# Reading a minibinder's interface with toluene-4-monooxygenase system protein D

The surface this binder covers on toluene-4-monooxygenase system protein D, a bacterial protein, is made mostly of β-strands and their adjoining loops. It offers an exposed strand edge, aromatic side chains and several arginines.

Target sequence: MKTVEKLEEGLVGPVLRGVDADIIDAVIAAAEIDNPDREVVVEDRGGYVRVHARGRFRLTRETMERILGRPFELRELEPSLSAFAGHVETGDEEWVWRLHTAAREG

Starting 88-residue minibinder: GELSDEELRRLAEEAARADEEVARRFREALREYIARRGWGNYLERRDGLLELVVEPPPDYDHEILDFIVELAVIASLGRRVRLRIEDQ

Co-folded model of the target and the binder:
């Protein structure tokens, strides 16, 4: 697990806060499953959690439902999604955070 | 004019619970805080929510970003702002 000082070194992904620990714990577990090709960095920062991966972070409805043991819509994350690094593309089946700096570099 | 760190934190807490006017004051104050440090920032509306985009420079002070994130987390409890961080 990497320190918080590495947030801007190409790490992307959600910053979560909420009272529903089951959802937050599920995101942490799902992160490892949905991002098997890269290191997942989890940082608990006094009331919120940063869950990141370098360059690309993917979270799927299927994995979240499997972990939670119940139906789950990814939009249920919205109340807990306080911040994020990178750009997020949202859909019914997956949300993907990506680093878009290559497209923006002059 | 510039709010102290504690005043800005209290304003974030008020914004989480109060009306849109307080929320706007918080967003303005936070953006001023960011701009005074020479960091880029702008607002973008997405999915009915205002996203504040922060562009830390390459060798930014991580404690400054941590404070900005913390305030955004506090204010987001009332859907007043969502913070997006773009590494420069």
């Amino acid at each position: 697990m990497k320190t918080v000082e590495k947030l801007e070194e190409g790490l992307v992904g959600p910053v979560l806060r909420g009272v529903d620990a089951d959802i937050i714990d599920a995101v942490i577990a799902a992160a490892e499953i949905d991002n098997p090709d890269r290191e997942v960095v989890v940082e608990d920062r006094g009331g919120y959690v940063r869950v990141h991966a370098r360059g690309r972070f993917r979270l799927t409805r299927e994995t979240m439902e499997r972990i939670l043991g119940r139906p789950f819509e990814l939009r249920e994350l919205e109340p807990s999604l306080s911040a994020f690094a990178g750009h997020v593309e949202t859909g019914d089946e997956e949300w993907v955070w990506r680093l878009h700096t290559a497209a923006r570099e002059g | 004019g510039e709010l102290s760190d504690e005043e800005l934190r209290r304003l974030a807490e008020e914004a989480a619970r109060a009306d849109e006017e307080v929320a706007r004051r918080f967003r303005e104050a936070l953006r001023e805080y960011i701009a005074r440090r020479g960091w880029g920032n702008y607002l973008e509306r997405r999915d009915g929510l205002l996203e504040l985009v922060v562009e830390p420079p390459p060798d930014y002070d991580h404690e400054i970003l941590d404070f900005i994130v913390e305030l955004a987390v506090i204010a987001s409890l009332g859907r007043r702002v969502r913070l997006r961080i773009e590494d420069q």

At the start, the binder's third strand pairs with the target's backbone from Ser82 to Gly86, while its third helix meets target Arg17, Arg45, Tyr48 and Ser82. All structures and binding effects here are computed and would need to be checked by experiment. Residues belong to the binder unless marked as the target's.

## p.Arg46Ile/p.Val73Leu/p.Leu83Trp

Arg46 in the first strand grazes target Val88, Val73 in the third helix rests on target Arg17, and Leu83 in the third strand lies against target Ala83 while its backbone pairs with target Ser82 and Phe84. What happens with isoleucine, leucine and tryptophan in their places?

Computed binding goes down from the starting level. The mutant cannot be placed reliably on the target, so crowding by tryptophan is only one possible cause.

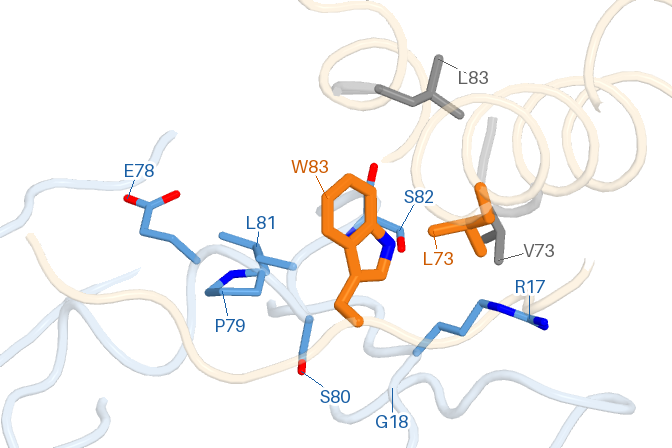
The p.Leu83Trp/p.Val73Leu mutations are overlaid on the earlier pose near target Arg17 and Ser82, with old side chains gray, new ones orange and target residues blue. These views use one predicted model apiece and draw its polar contacts as dashes; some don't hold up in repeat predictions, and the text doesn't count them.

## p.Val69Ile/p.Leu77Ala/p.Asp87Pro

In the third helix, Val69 sits against target Tyr48 and Leu77 brushes target Arg17, while the loop residue Asp87 has no lasting partner. How do isoleucine, alanine and proline compare?

Computed binding goes up, making this the best design so far. In a shifted pose, Ile69 still meets target Tyr48, Ala77 has no steady contact, and Pro87 nestles among target Gly10, Val12, Gly86 and Leu99. That largely nonpolar patch plausibly suits proline better than a carboxylate, although any of the mutations may contribute.

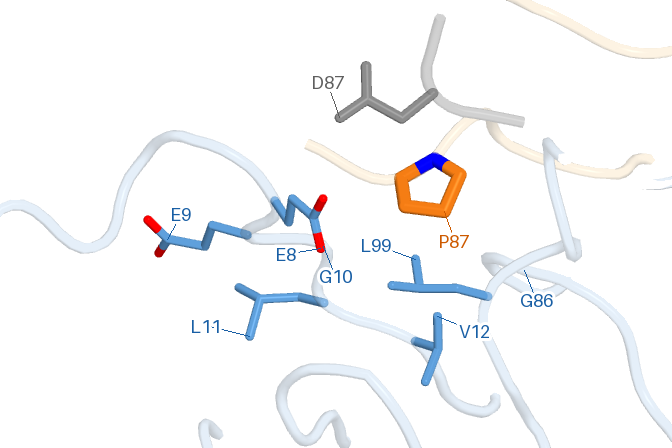
The p.Asp87Pro mutation appears with target Gly10, Val12, Gly86 and Leu99.

## p.Leu65Ile/p.Leu83Gly

Leu65 in the third helix just reaches target Arg50, and Leu83 covers target Ala83. What follows when the first becomes isoleucine and the second loses its side chain?

Against the best design so far, computed binding goes down. The binder moves, and Ile65 meets target Leu7. Gly83 keeps the backbone hydrogen bonds but no longer covers target Ala83, suggesting that side-chain packing matters alongside strand pairing. Glycine may also loosen the strand.

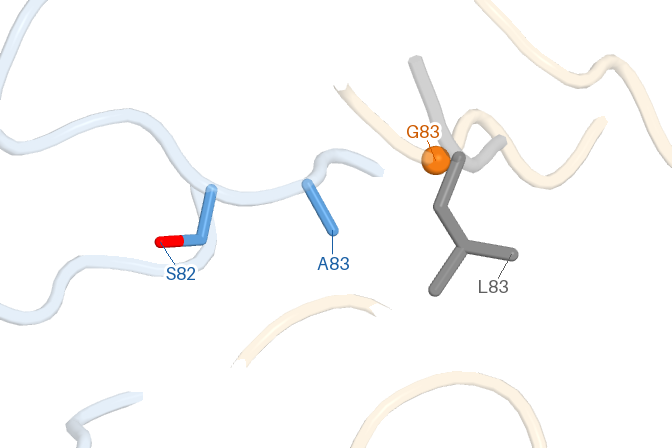
Target Ser82 and Ala83 are drawn beside p.Leu83Gly.

## p.Ile69Thr/p.Gln88Asn

Ile69 leans on target Tyr48, and the terminal Gln88 skims target Glu9, Gly10 and Leu11. What do a polar threonine and a shorter amide do?

They send computed binding down. The pose changes, with Thr69 still against target Tyr48 and now hydrogen-bonded to target Arg50, and Asn88 grazing target Leu7 and Gly10. The new bond may not repay the loss of nonpolar bulk beside the aromatic ring.

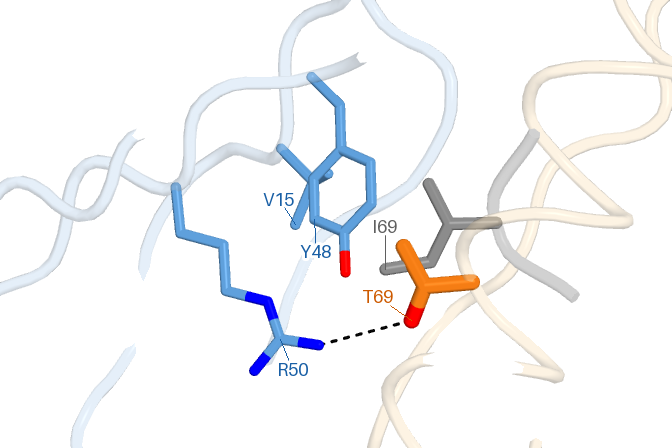
The p.Ile69Thr mutation is shown with target Val15, Tyr48 and Arg50.

## p.Glu70Thr/p.Leu83Ile

Glu70 in the third helix hydrogen-bonds through its backbone to target Arg17, and Leu83 sits in the paired strand against target Ala83. How do threonine and isoleucine fare?

Computed binding goes down sharply, and no dependable pose emerges. Both new residues branch close to the backbone, which could strain the helix or alter packing beside the strand, but there are no contacts to confirm either idea.

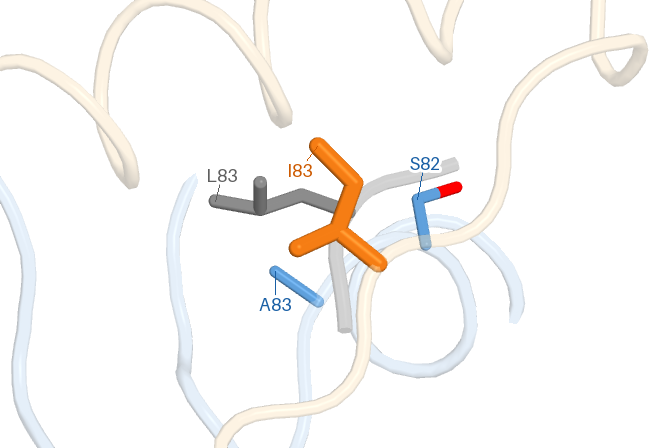
This view shows p.Leu83Ile with target Ser82 and Ala83.

## p.Glu63Asn/p.Leu83Arg/p.Pro87Val

Glu63 in the third helix lightly touches target Arg45, Leu83 meets target Ala83, and Pro87 occupies the patch around target Val12 and Leu99. What comes of asparagine, arginine and valine here?

Computed binding goes far down, and the binder's placement is too uncertain to assign contacts. A charge at the nonpolar position 83 is a plausible cause, as is the loss of proline's rigidity.

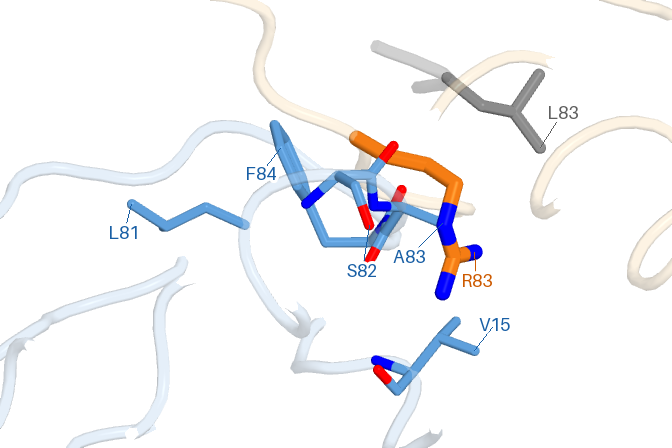
The p.Leu83Arg mutation is superimposed on the earlier pose near target Val15, Ala83 and Phe84.

## p.Ala18Gly/p.His62Glu

Ala18 lies in a loop with no steady target contact, while His62 in the third helix rests against target Arg45. Which way do glycine and glutamate move the prediction?

Computed binding goes up, and both mutations are carried forward. Gly18 remains uninvolved, but Glu62 forms a salt bridge with target Arg45 and touches target Val4. The pose adjusts, bringing Tyr60 to target Leu7 and Val73 to target Tyr48. An acid probably complements this arginine-rich area, though glycine's share is unknown.

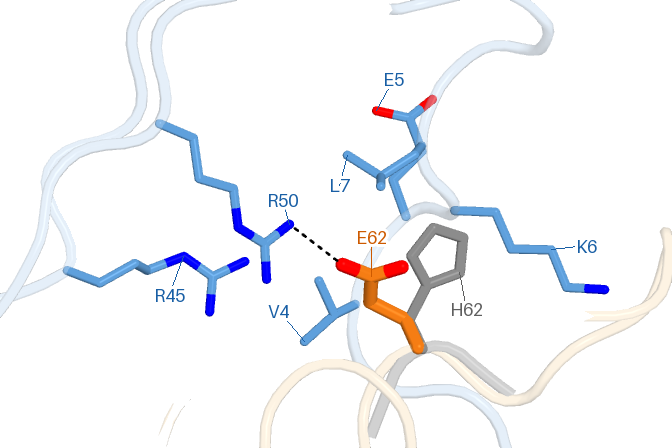
With the old binder laid onto the new pose, p.His62Glu appears near target Val4, Arg45 and Arg50.

## p.Tyr60Val/p.Ile85Val

The loop residue Tyr60 hydrogen-bonds with target Lys6 and Leu7 and lies against the latter. Ile85 pairs with the backbone of target Phe84 and Gly86 and covers target Ala85. What if both become valine?

Computed binding goes down steeply. Val85 preserves the strand contacts, whereas Val60 has no lasting hold on the target. Losing tyrosine therefore seems the likelier cause, although a smaller side chain at 85 could also matter.

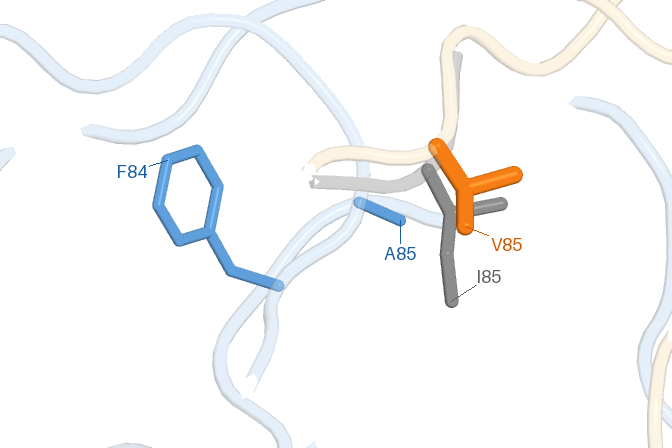
Target Phe84 and Ala85 accompany p.Ile85Val.

## p.Arg84Ile/p.Gln88Ala

Arg84 in the third strand lies along target Phe84 and Gly86, and Gln88 currently has no steady partner. What is the effect of isoleucine and alanine?

With this pair, computed binding goes up, giving a new best design so far. Ile84 sits against target Phe84, Ala88 stays free, and Arg82 gains a hydrogen bond to the backbone of target Leu81. Isoleucine favors strands and offers the aromatic ring a nonpolar neighbor, which may explain the gain.

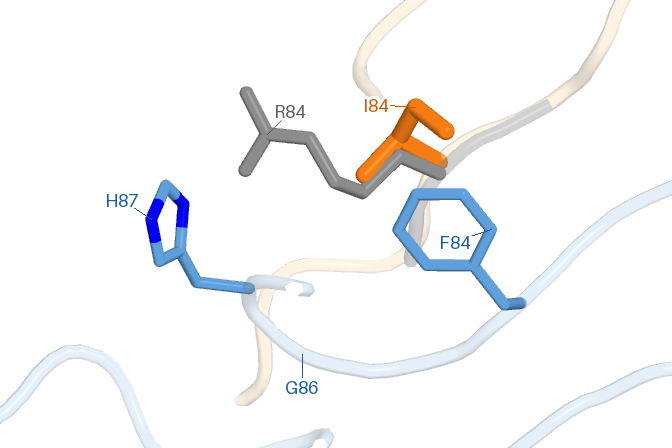
The p.Arg84Ile mutation is drawn with target Phe84, Gly86 and His87.

## p.Glu62His/p.Ile84Arg

Glu62 now forms its salt bridge with target Arg50, and Ile84 contacts target Phe84. What happens when both return to their starting identities?

Computed binding goes down by a wide margin. In an altered pose, His62 hydrogen-bonds to target Arg45 and Arg84 meets target Gly86. Arg82 loses its salt bridge to target Glu78 and its hydrogen bond to target Leu81. Poorer charge pairing and lost aromatic contact probably both contribute.

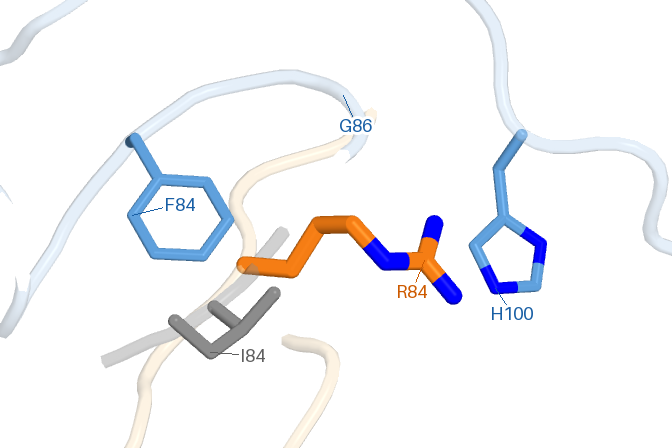
Here p.Ile84Arg is seen with target Phe84, Gly86 and His100.

## p.Val73Trp/p.Arg82Leu

Val73 sits among target Arg17, Tyr48 and Ser82. Arg82, in the third strand, pairs with target Glu78 and contacts target Leu81 and Phe84. How does the interface respond to tryptophan and leucine?

Computed binding goes down markedly. Trp73 meets target Arg17, Gly18 and Ser82, while Leu82 only brushes target Ser82. The binder shifts, and both Ser76 and Leu83 lose their hydrogen bonds to that serine. The bulky ring may pry the interface open, and leucine cannot replace arginine's salt bridge.

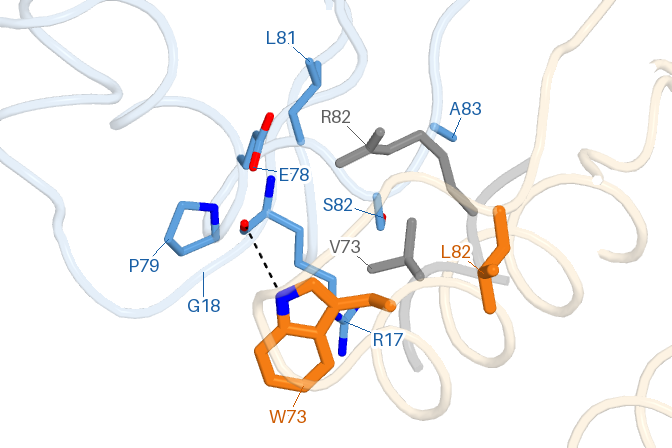
The p.Val73Trp/p.Arg82Leu mutations appear with target Arg17, Glu78, Leu81 and Ser82.

## p.Glu62His/p.Ala88Gln

Glu62 pairs with target Arg50, while Ala88 has no regular contact. What results from histidine at 62 combined with a terminal glutamine?

This time computed binding goes down. His62 rests on target Arg45, Gln88 grazes target Glu9, and the changed pose separates Val73 from target Tyr48. The missing negative charge at 62 is a likely explanation.

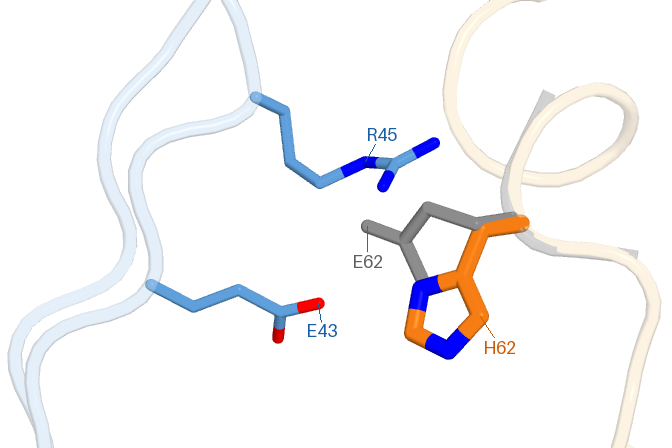
Target Glu43 and Arg45 are shown with p.Glu62His, the old binder overlaid on the new pose.

## p.Ser76Glu/p.Ala77Glu

In the third helix, Ser76 hydrogen-bonds to target Ser82 and Ala77 skims target Arg17. What does glutamate at both positions do?

It drives computed binding far down. Glu76 touches target Ser82 without the hydrogen bond, and Glu77 finds no steady partner despite the nearby arginine. As the pose moves, Val73 leaves target Tyr48 and Ser82. This stretch of helix may sit too close to the target for long, charged side chains.

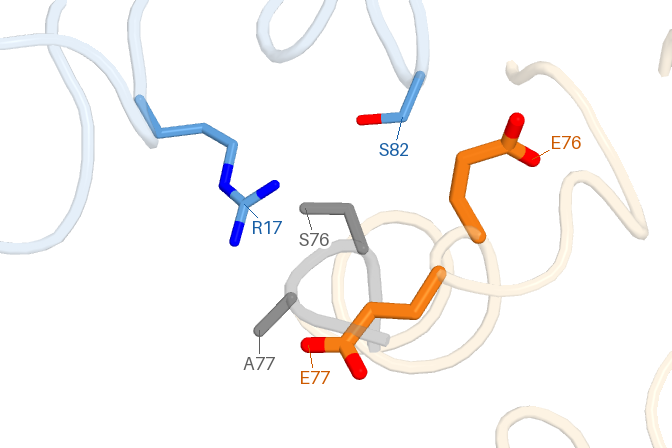
The p.Ser76Glu/p.Ala77Glu mutations are drawn beside target Arg17 and Ser82.

## p.Glu62Leu/p.Ala88Ser

Glu62 has its salt bridge to target Arg50, and Ala88 is unengaged. How do leucine and serine perform?

Computed binding goes down substantially. Leu62 lies against target Arg45, and Ser88 just reaches target Glu9 and Gly10. The repositioned binder also loses the bridge from Arg82 to target Glu78. As with histidine, contact with an arginine seems a poor substitute for an opposite charge.

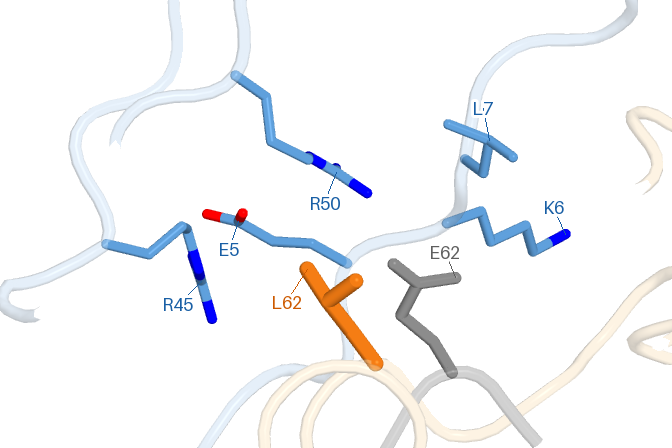
This close-up shows p.Glu62Leu with target Leu7, Arg45 and Arg50.

## p.Arg27Leu/p.Ala88Gln

Neither Arg27 in the second helix nor the terminal Ala88 touches the target consistently. What happens with leucine and glutamine there?

Computed binding goes up, and this mutant becomes the best design so far. Neither new residue makes a steady contact, although Glu86 now meets target His100. The contacts do not readily explain the gain.

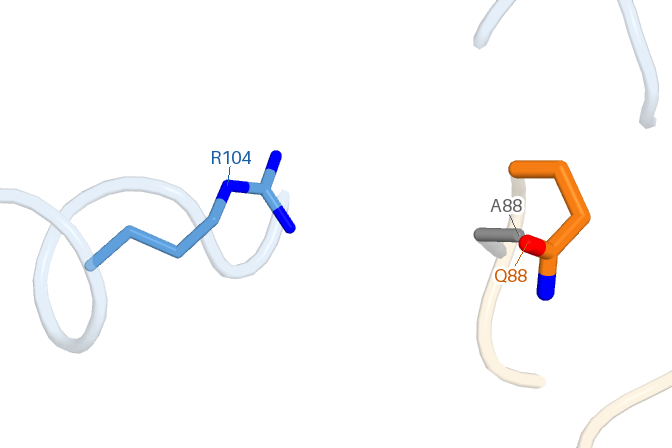
The p.Ala88Gln mutation is shown with target Arg104.

## p.Glu70Asp/p.Ala77Val

Along the third helix, Glu70 now brushes target Tyr48 and Ala77 grazes target Arg17. What do a shorter acid and a larger nonpolar residue bring?

Computed binding stays about level, and the mutations are not kept. Asp70 forms a salt bridge with target Arg45 and a hydrogen bond with target Tyr48, while Val77 settles against target Arg17. These gains may be offset because both residues suit a helix less well than those they replace.

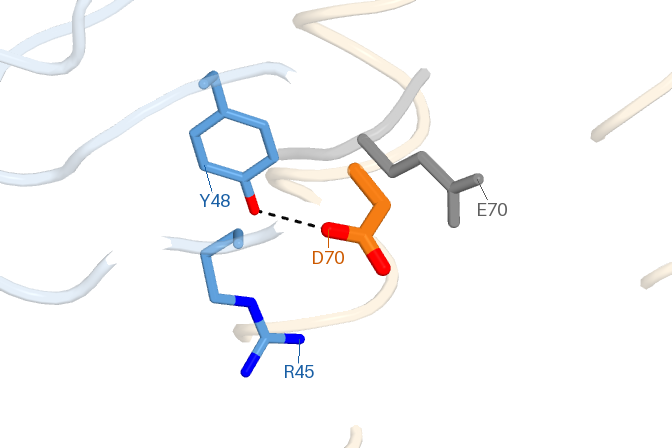
Target Arg45 and Tyr48 are drawn with p.Glu70Asp.

## The overall best design

The best design carries p.Ala18Gly/p.Arg27Leu/p.His62Glu/p.Val69Ile/p.Leu77Ala/p.Arg84Ile/p.Asp87Pro. Its computed binding is far above that of the start, and its interface is predicted with confidence.

Its sequence: GELSDEELRRLAEEAARGDEEVARRFLEALREYIARRGWGNYLERRDGLLELVVEPPPDYDEEILDFIIELAVIASAGRRVRLIIEPQ

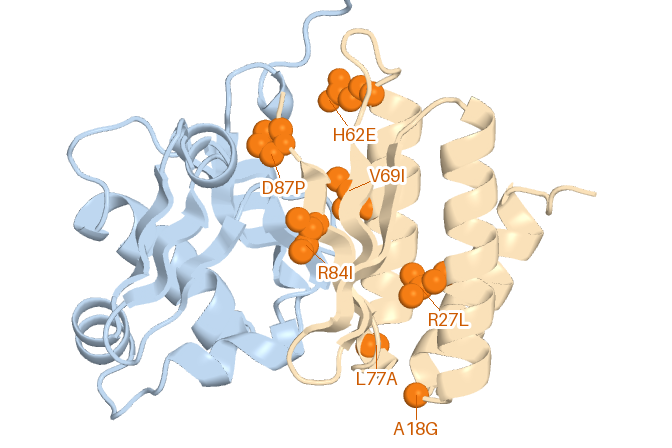
The whole complex shows the target in pale blue and the binder in pale orange, with side chains that differ from the start as orange spheres.

## What this target wants from a binder

The predictions favor a strand that pairs with target Ser82, Phe84 and Gly86 through the backbones of Leu83 and Ile85. Around that pairing, they favor arginine at 82 for target Glu78, nonpolar isoleucine at 84 for target Phe84, and proline at 87 beside target Leu99.

On the helix, they favor moderately sized nonpolar residues at 69 and 73 against target Tyr48, a small hydrogen-bonding serine at 76 for target Ser82, and acids facing target Arg45 and Arg50. Asp66 bridges both arginines in the final model. Glutamate is also preferred at 62, although its partner varies and it is not among that model's main contacts.

Because mutations always come in groups here, individual preferences remain inferences. The predictions argue against replacing Leu83 or Tyr60, removing the charge at 62 or 82, putting a bulky ring at 73, or placing glutamates at 76 and 77.